Student: Here is the target, a DUF1850 domain-containing protein from Tepidimonas: MAWALCVAWAASAALLTSPVSPDPDAGEALWPAGTLTLAWQHTIERVRWEEDYALPRASDEPPLLLATAARVRGSGAGMEPAPDARWQGGWYVWSPQRRLPALHLAHSAYATDHTLCLDGRCAPLTRWLPSAAPPTSGVVRLRACRAPD

And here is the starting design, an 84-residue minibinder: HVLKISVEEEVVSEEKIEEVVKKVRKFHEENIDPGDKESKAELEASIIAIQEQLKGGGLYIYAGVIDGKDQVYFHPLGVFLSNQ

In silico complex, binder last:
């Protein structure tokens, strides 16, 4: 079994009781990967924000996402970087080193253009979702998962 | 018209989550036309995302300038230091 990112609408994902295995009947899409990058631009301030996460590697690791890097382009108007951030080529960059059981992203037709990259292959968040059309607004959940045997 | 909240606790109490949600709702009520149903739907989605993320012991930040529409942004690792 390989580690993957499971992507779902939170209402469907709320029916999942397995911390590791995907539930295709609940509508989780499974994407094998070792790393992910989440990127977006704050529409009001036009500040680019990017975060890198590592999926688990060993089969006995818990299904947690490790936040390995975060960066924000420019001053980040009204958004100040972490105290350990360093200025590098137009970006503030830092290493959160936080383990998270999931990422919950508010998504709507009106607000955000999240881009999700898996192992360097990037697409709009909606391409990774299991259904063709998202609702007007909702919550997308990203979590580490594994294919069943 | 900026709201900045930072939660860094490893374990976040239900009371703290409710406090954050109240601040976000109050900010919305003060800055968004109550008849704007689209902005209200976006707010409700953001509140659910905030609640679920904080149950996992996360860092969350909202910061924005509202120009007649509420665009509530929450990101699990965004760090916004408060304007003291």
């Amino acid at each position: 079994m390989a580690w993957a990112l499971c992507v779902a609408w939170a209402a469907s994902a709320a029916l999942l009781t397995s911390p590791v295995s995907p539930d295709p009947d609940a509508g989780e899409a499974l994407w094998p990967a070792g790393t992910l990058t989440l990127a977006w631009q704050h529409t009001i301030e036009r500040v680019r924000w990017e975060e890198d996460y590592a999926l688990p590697r060993a089969s006995d690791e818990p299904p947690l996402l490790l936040a390995t890097a975060a960066r924000v382009r420019g001053s980040g108007a009204g958004m100040e970087p972490a105290p350990d951030a360093r200025w590098q080529g137009g970006w503030y960059v830092w290493s959160p080193q936080r383990r998270l059981p999931a990422l919950h992203l508010a998504h709507s037709a009106y607000a955000t253009d999240h881009t999700l990259c898996l192992d360097g292959r990037c697409a709009p968040l909606t391409r990774w979702l299991p259904s063709a059309a998202p609702p007007t607004s909702g919550v997308v959940r990203l979590r580490a998962c594994r294919a069943p045997d | 018209h900026v709201l900045k909240i930072s939660v860094e606790e490893e374990v976040v109490s239900e009371e703290k989550i409710e406090e954050v949600v109240k601040k976000v709702r109050k900010f919305h009520e003060e800055n968004i036309d109550p008849g704007d149903k689209e902005s209200k739907a976006e707010l409700e989605a953001s509140i659910i995302a905030i609640q679920e993320q904080l149950k996992g012991g996360g860092l969350y930040i909202y910061a924005g300038v509202i120009d007649g529409k509420d665009q509530v942004y929450f990101h699990p690792l965004g760090v916004f230091l408060s304007n003291q």

Where do they meet?

Tutor: Along the binder's second helix, Glu38 and Glu42 meet the target's Tyr110, while Ala45, Ile48, Ala49, Glu52 and Gln53 cover a surface that includes the target's His104, Ala106, Gly138 and Val139. The binder's third strand lays Gln71, Tyr73 and His75 against the target's Trp40, His42 and Thr43, and binder loops reach the target's Glu51, Ala67 and Arg98. All structures and outcomes here are computed predictions, not laboratory measurements.

Student: Does A49L leave binding intact?

Tutor: No, it is predicted to impair binding severely. The binder's Ala49 sits on the second helix, against the target's His104, Ala106 and Val139. With leucine there, the binder can no longer be placed reliably on the target. The likely reason is that a methyl group fits this space, while a larger side chain pushes the helix away. Alanine stays.

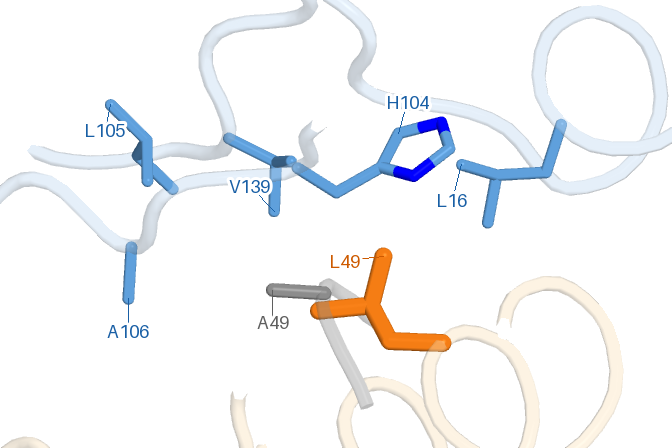
A49L beside the target's His104, Ala106 and Val139, with the old side chain gray, the new one orange and target residues blue. In every panel, a dashed line is a polar contact in that particular model; some don't hold up in repeat predictions, and the text doesn't count them.

Student: What is your verdict on A63E: a help, a hindrance, or neither?

Tutor: Neither, really, by prediction. Position 63, on the binder's second strand, has no consistent target contact as alanine or glutamate. The binder shifts, and its Gln53 loses a hydrogen bond to the target's His104, at no evident cost. The starting design remains the best design so far.

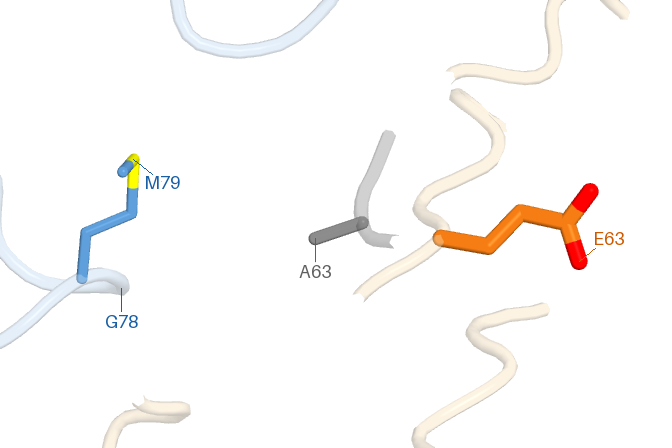
A63E, shown with the target's Gly78 and Met79.

Student: Is binding lower or higher after E42F?

Tutor: Predicted binding is higher. On the binder's second helix, Glu42 hydrogen-bonds to the target's Ser108 and rests against its Tyr110. Phenylalanine instead lies on the target's Ala106 and His107, and the binder's Tyr73 gains a hydrogen bond to the backbone of the target's Thr43. This patch may suit a ring better than a charged group, which is costly to take out of water. The change carries forward.

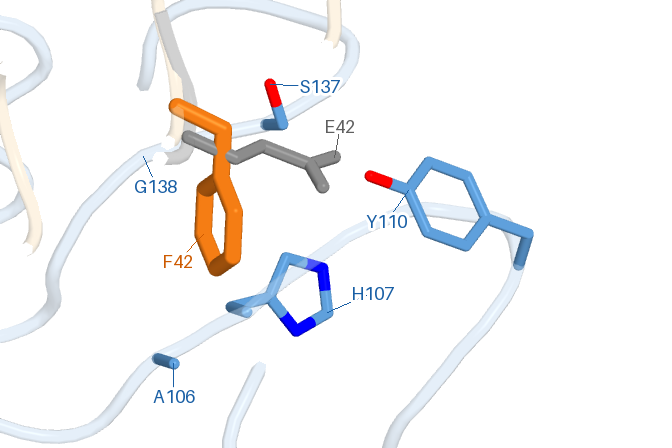
E42F near the target's Ala106, His107 and Tyr110, with the old binder laid onto the new pose.

Student: Quick check on G57L: gain, loss, or wash?

Tutor: A large predicted loss. The binder's Gly57 is in a loop and only grazes the target's Arg98, yet leucine leaves no dependable arrangement of the complex. So light a contact doesn't explain that. Glycine can adopt backbone angles that strain other residues, and this loop may need them. It is kept.

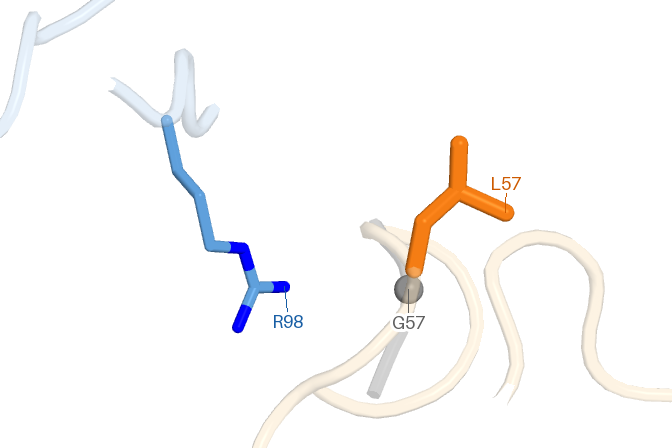
G57L near the target's Arg98, with the variant laid onto the earlier design's pose.

Student: Does binding hold up with E52D?

Tutor: No, it is expected to weaken. Either acid at this helix position touches the target's His104, but aspartate is a carbon shorter. The binder moves, and the backbones of its Gly58 and Pro76 lose their hydrogen bonds to the target's Arg98. Shorter reach, or aspartate's poorer fit in helices, may be responsible. Glutamate stays.

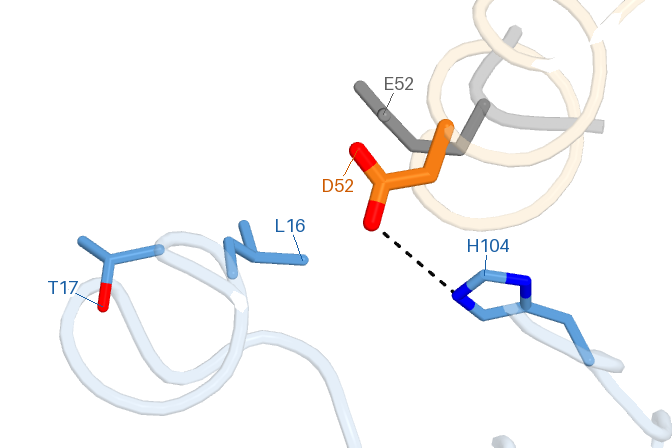
E52D, shown with the target's Leu16, Thr17 and His104.

Student: Would you call G56Q a help, a hindrance, or neither?

Tutor: A big help to predicted binding. Gly56, at the end of the binder's second helix, makes a backbone hydrogen bond to the target's Arg98. Glutamine instead lies against the target's Pro101 and hydrogen-bonds to the backbone of its Ala102, while the binder's Gln53 gives up its own bond to that backbone. A long, neutral polar side chain seems to suit this spot by supplying both packing and a hydrogen bond. This becomes the best design so far.

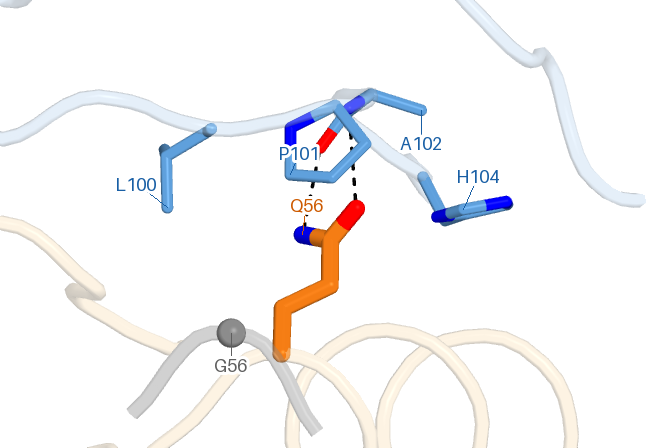
G56Q, shown with the target's Leu100, Pro101, Ala102 and His104.

Student: After F80P, is binding lower or higher?

Tutor: Neither; it is modelled as essentially the same. In a binder loop, Phe80 lies on the target's Met79 and Glu80, whereas proline meets its Ala82. The binder's Phe42 also picks up the target's Thr112. The new contacts may simply offset the old, and the change is not kept.

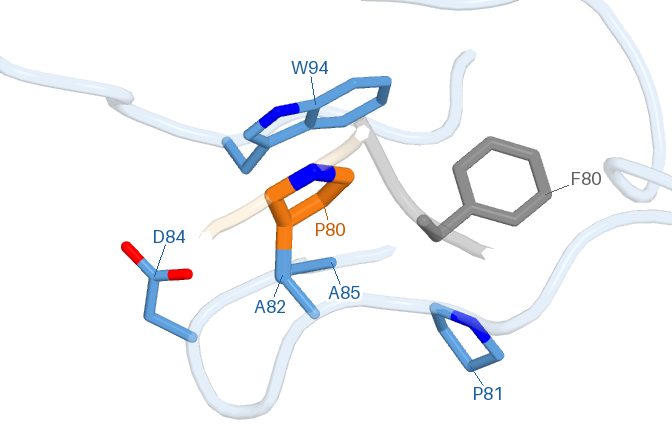
F80P near the target's Pro81, Ala82 and Trp94, with the old binder laid onto the new pose.

Student: And L77V: gain, loss, or wash?

Tutor: A predicted wash. The binder's loop residue Leu77 touches the target's Glu51, Tyr53, Ala67 and Pro96. Valine keeps all but Pro96, so a smaller hydrophobic side chain appears sufficient. The design retains leucine.

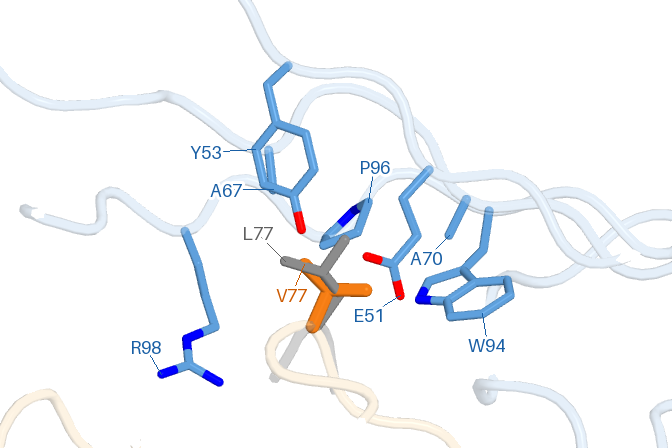
L77V, shown with the target's Glu51, Tyr53, Ala67 and Pro96.

Student: Does Y73F leave binding intact?

Tutor: Yes, essentially untouched in the prediction. Tyr73, on the binder's third strand, sits against the target's Trp40 and His42 and hydrogen-bonds to its Gln41 backbone and to Thr43, including that residue's backbone. Phenylalanine lacks the hydroxyl and loses those bonds, but keeps the packing. That suggests the ring does most of the work, perhaps because the bonds largely replace ones to water. Tyrosine remains.

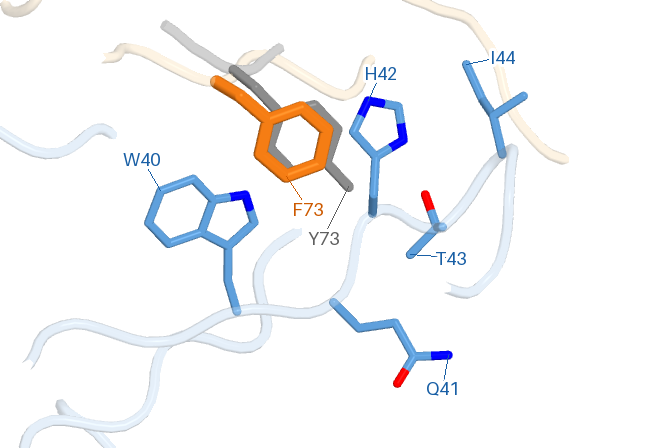
Y73F, shown with the target's Trp40, Gln41, His42 and Thr43.

Student: Your verdict on K69Y: help, hindrance, or neither?

Tutor: Neither, as computed. Lys69 on the binder's third strand leans on the target's Tyr110, while tyrosine finds no steady partner. Elsewhere, the binder's Phe42 and His75 gain contacts and its Val79 loses the target's Trp94. The lysine's packing looks dispensable, but replacing it earns nothing, so it stays.

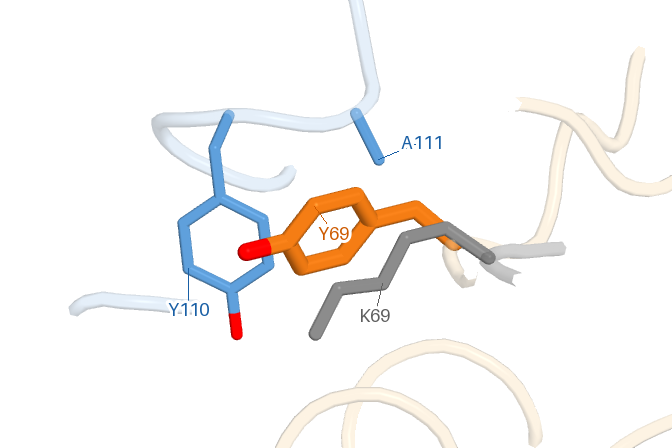
K69Y, shown with the target's Tyr110 and Ala111.

Student: Does Y62M make binding lower or higher?

Tutor: Neither; predicted binding is about level. Tyr62, on the binder's second strand, covers the target's His42 and Ile44 and hydrogen-bonds to its Glu45. Methionine touches the same residues without that bond, and the binder's Ile66 slips off the target's Ile44. A flexible nonpolar chain can apparently stand in for this ring. The best design so far is unchanged.

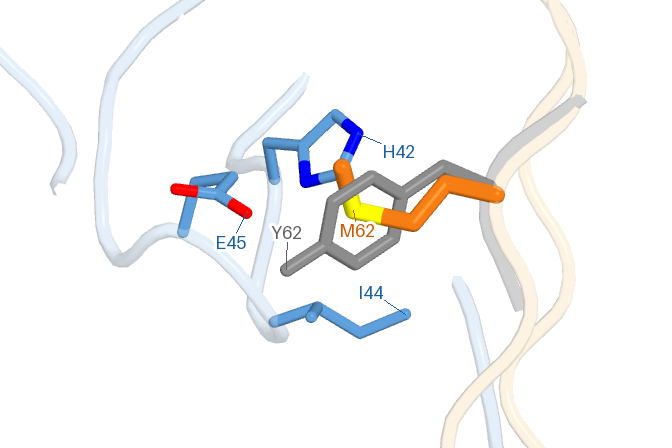
Y62M, shown with the target's His42, Ile44 and Glu45.

Student: Quick check on E38A: gain, loss, or wash?

Tutor: Wash, by prediction. Glu38 on the binder's second helix rests against the target's Tyr110, which alanine hardly reaches. Meanwhile, the binder's Phe80 replaces its Val79 against the target's Trp94. The glutamate seems to contribute little, though it stays.

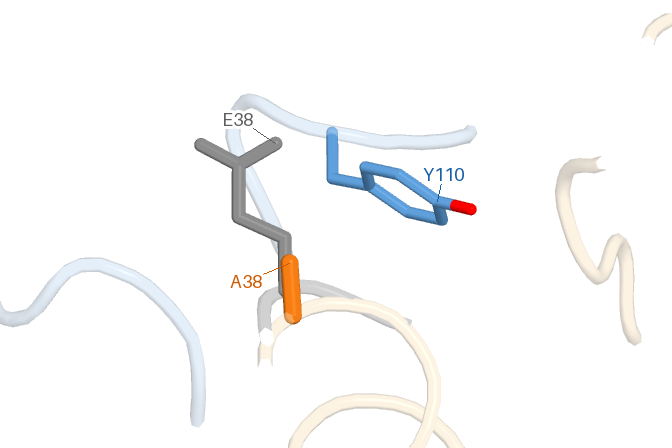
E38A, shown with the target's Tyr110.

Student: Is binding preserved with D70L?

Tutor: Yes, and it is predicted to improve. On the binder's third strand, Asp70 only brushes the target's Tyr110, and leucine only brushes its Ala111, so direct contact explains little. Farther off, the binder's Ala49 gains the target's Val139, and the binder's Val79 gains the target's Glu51 and a backbone hydrogen bond to its Trp94. Some contacts with the target's Ile44 and Glu45 disappear. Removing a charge at the rim may let the binder settle differently. This step is carried forward.

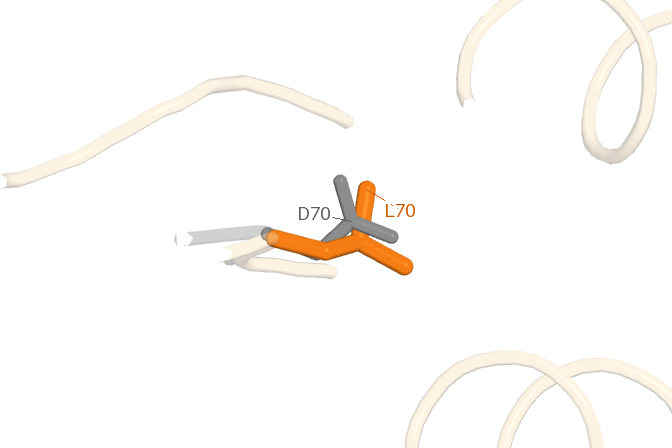
D70L, with no target residue close enough to be drawn.

Student: Is S39A/G58P a help, a hindrance, or neither?

Tutor: A predicted help. On the binder's second helix, Ala39 settles against the target's Tyr110, which serine scarcely meets. In the binder's loop, Pro58 turns glycine's glancing contact with the target's Arg98 into packing and a backbone hydrogen bond. Other contacts rearrange: the binder's Lys69 gains a bond to the target's Tyr110 backbone, while the binder's Leu77 loses one to the target's Arg98. Alanine favors helices and proline stiffens loops, so either could contribute, and this step cannot separate them. Both join the best design so far.

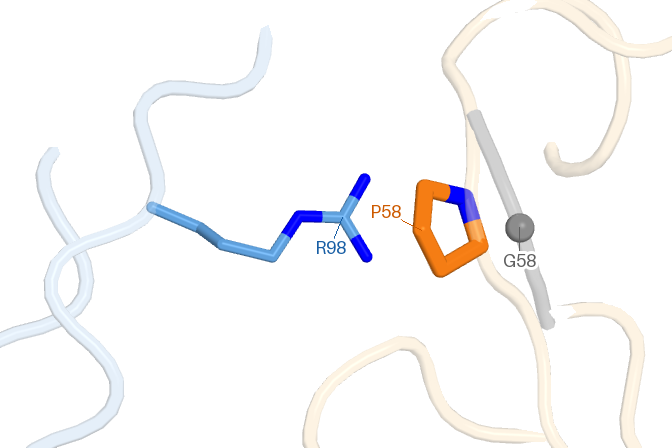
G58P, shown with the target's Arg98.

Student: Is binding lower or higher after H75I?

Tutor: Lower, as modelled. At this position on the binder's third strand, both histidine and isoleucine touch the target's Trp40 and Trp49. The binder's Leu77 gains a backbone hydrogen bond to the target's Trp94, but the binder's Tyr62 and Tyr73 lose packing against the target's Glu45 and Thr43, respectively. A flat ring may fit beside the tryptophans better than a branched chain. Histidine is retained.

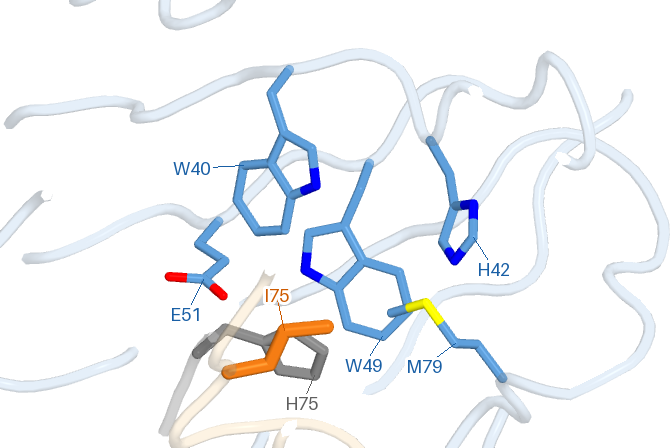
H75I, shown with the target's Trp40, His42 and Trp49.

Student: P58E: gain, loss, or wash?

Tutor: A loss in predicted binding. Glutamate in this binder loop keeps the backbone hydrogen bond to the target's Arg98, but loses proline's packing and forms no salt bridge, despite the opposite charges. The binder's Ile66 and Tyr73 also stop packing against the target's Thr43. Proline's shape and rigidity probably serve better here than a negative charge, and it stays.

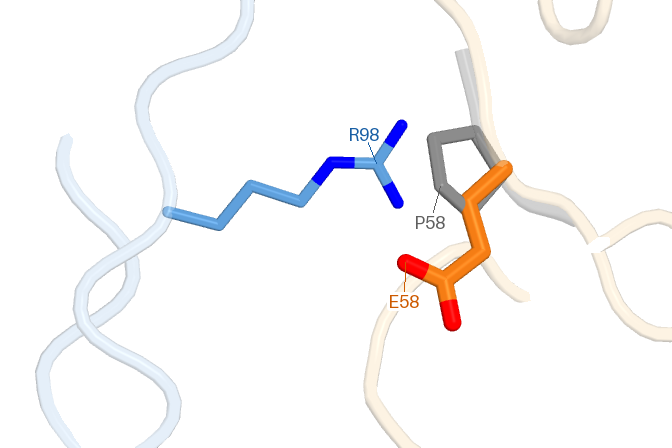
P58E, shown with the target's Arg98.

Student: Does Y73R leave binding intact?

Tutor: No, it is predicted to impair it. The binder's Tyr73 now contacts the whole target stretch from Trp40 to Ile44, and arginine keeps only Trp40, with no hydrogen bonds. Despite some new packing elsewhere, the binder's Val2 leaves the target's Ile44, and the binder's Lys4 loses its salt bridge to the target's Glu45. Since phenylalanine is tolerated in an earlier step, the missing ring or added charge is a likelier cause than the missing hydroxyl. Tyrosine is kept.

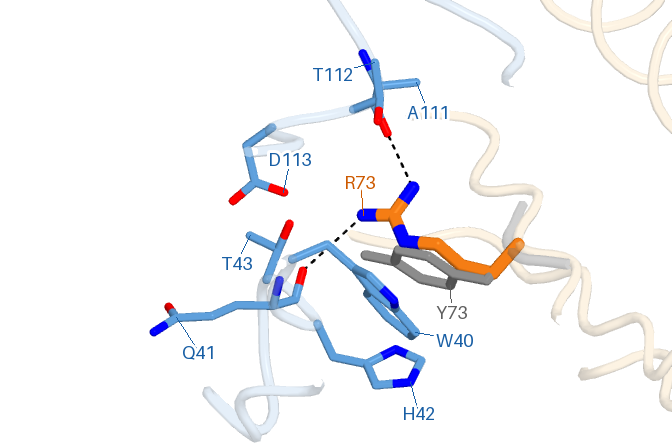
Y73R, shown with the target's Trp40, Gln41, His42 and Thr43.

Student: Which design comes out best overall?

Tutor: The one carrying S39A/E42F/G56Q/G58P/D70L. It has a confidently modelled interface and is predicted to bind far better than the start: HVLKISVEEEVVSEEKIEEVVKKVRKFHEENIDPGDKEAKAFLEASIIAIQEQLKQGPLYIYAGVIDGKLQVYFHPLGVFLSNQ

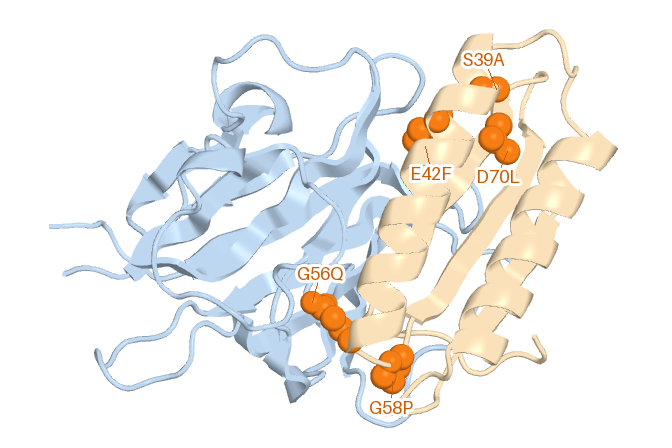
The whole final complex, with the target pale blue, the binder pale orange and side chains that differ from the start as orange spheres.

Student: So what does this target want from a binder?

Tutor: On the binder's second helix, the predictions favor an aromatic ring at 42 against the target's Ala106, a small residue at 49, glutamate over aspartate at 52 beside the target's His104, and glutamine at 56 reaching the target's Ala102 backbone. In the following loop, beside the target's Arg98, they favor glycine at 57 and proline at 58, though proline's advantage over glycine is seen only together with the binder's Ala39.

On the binder's third strand, they favor rings at 73 and 75 against the target's Trp40 and its neighbors, and leucine over aspartate at 70. Binder positions 38, 62, 63, 69, 77 and 80 each tolerate the one substitute tried. The predictions argue most strongly against leucine at binder positions 49 and 57, and also against aspartate at 52, glutamate at 58, arginine at 73 and isoleucine at 75.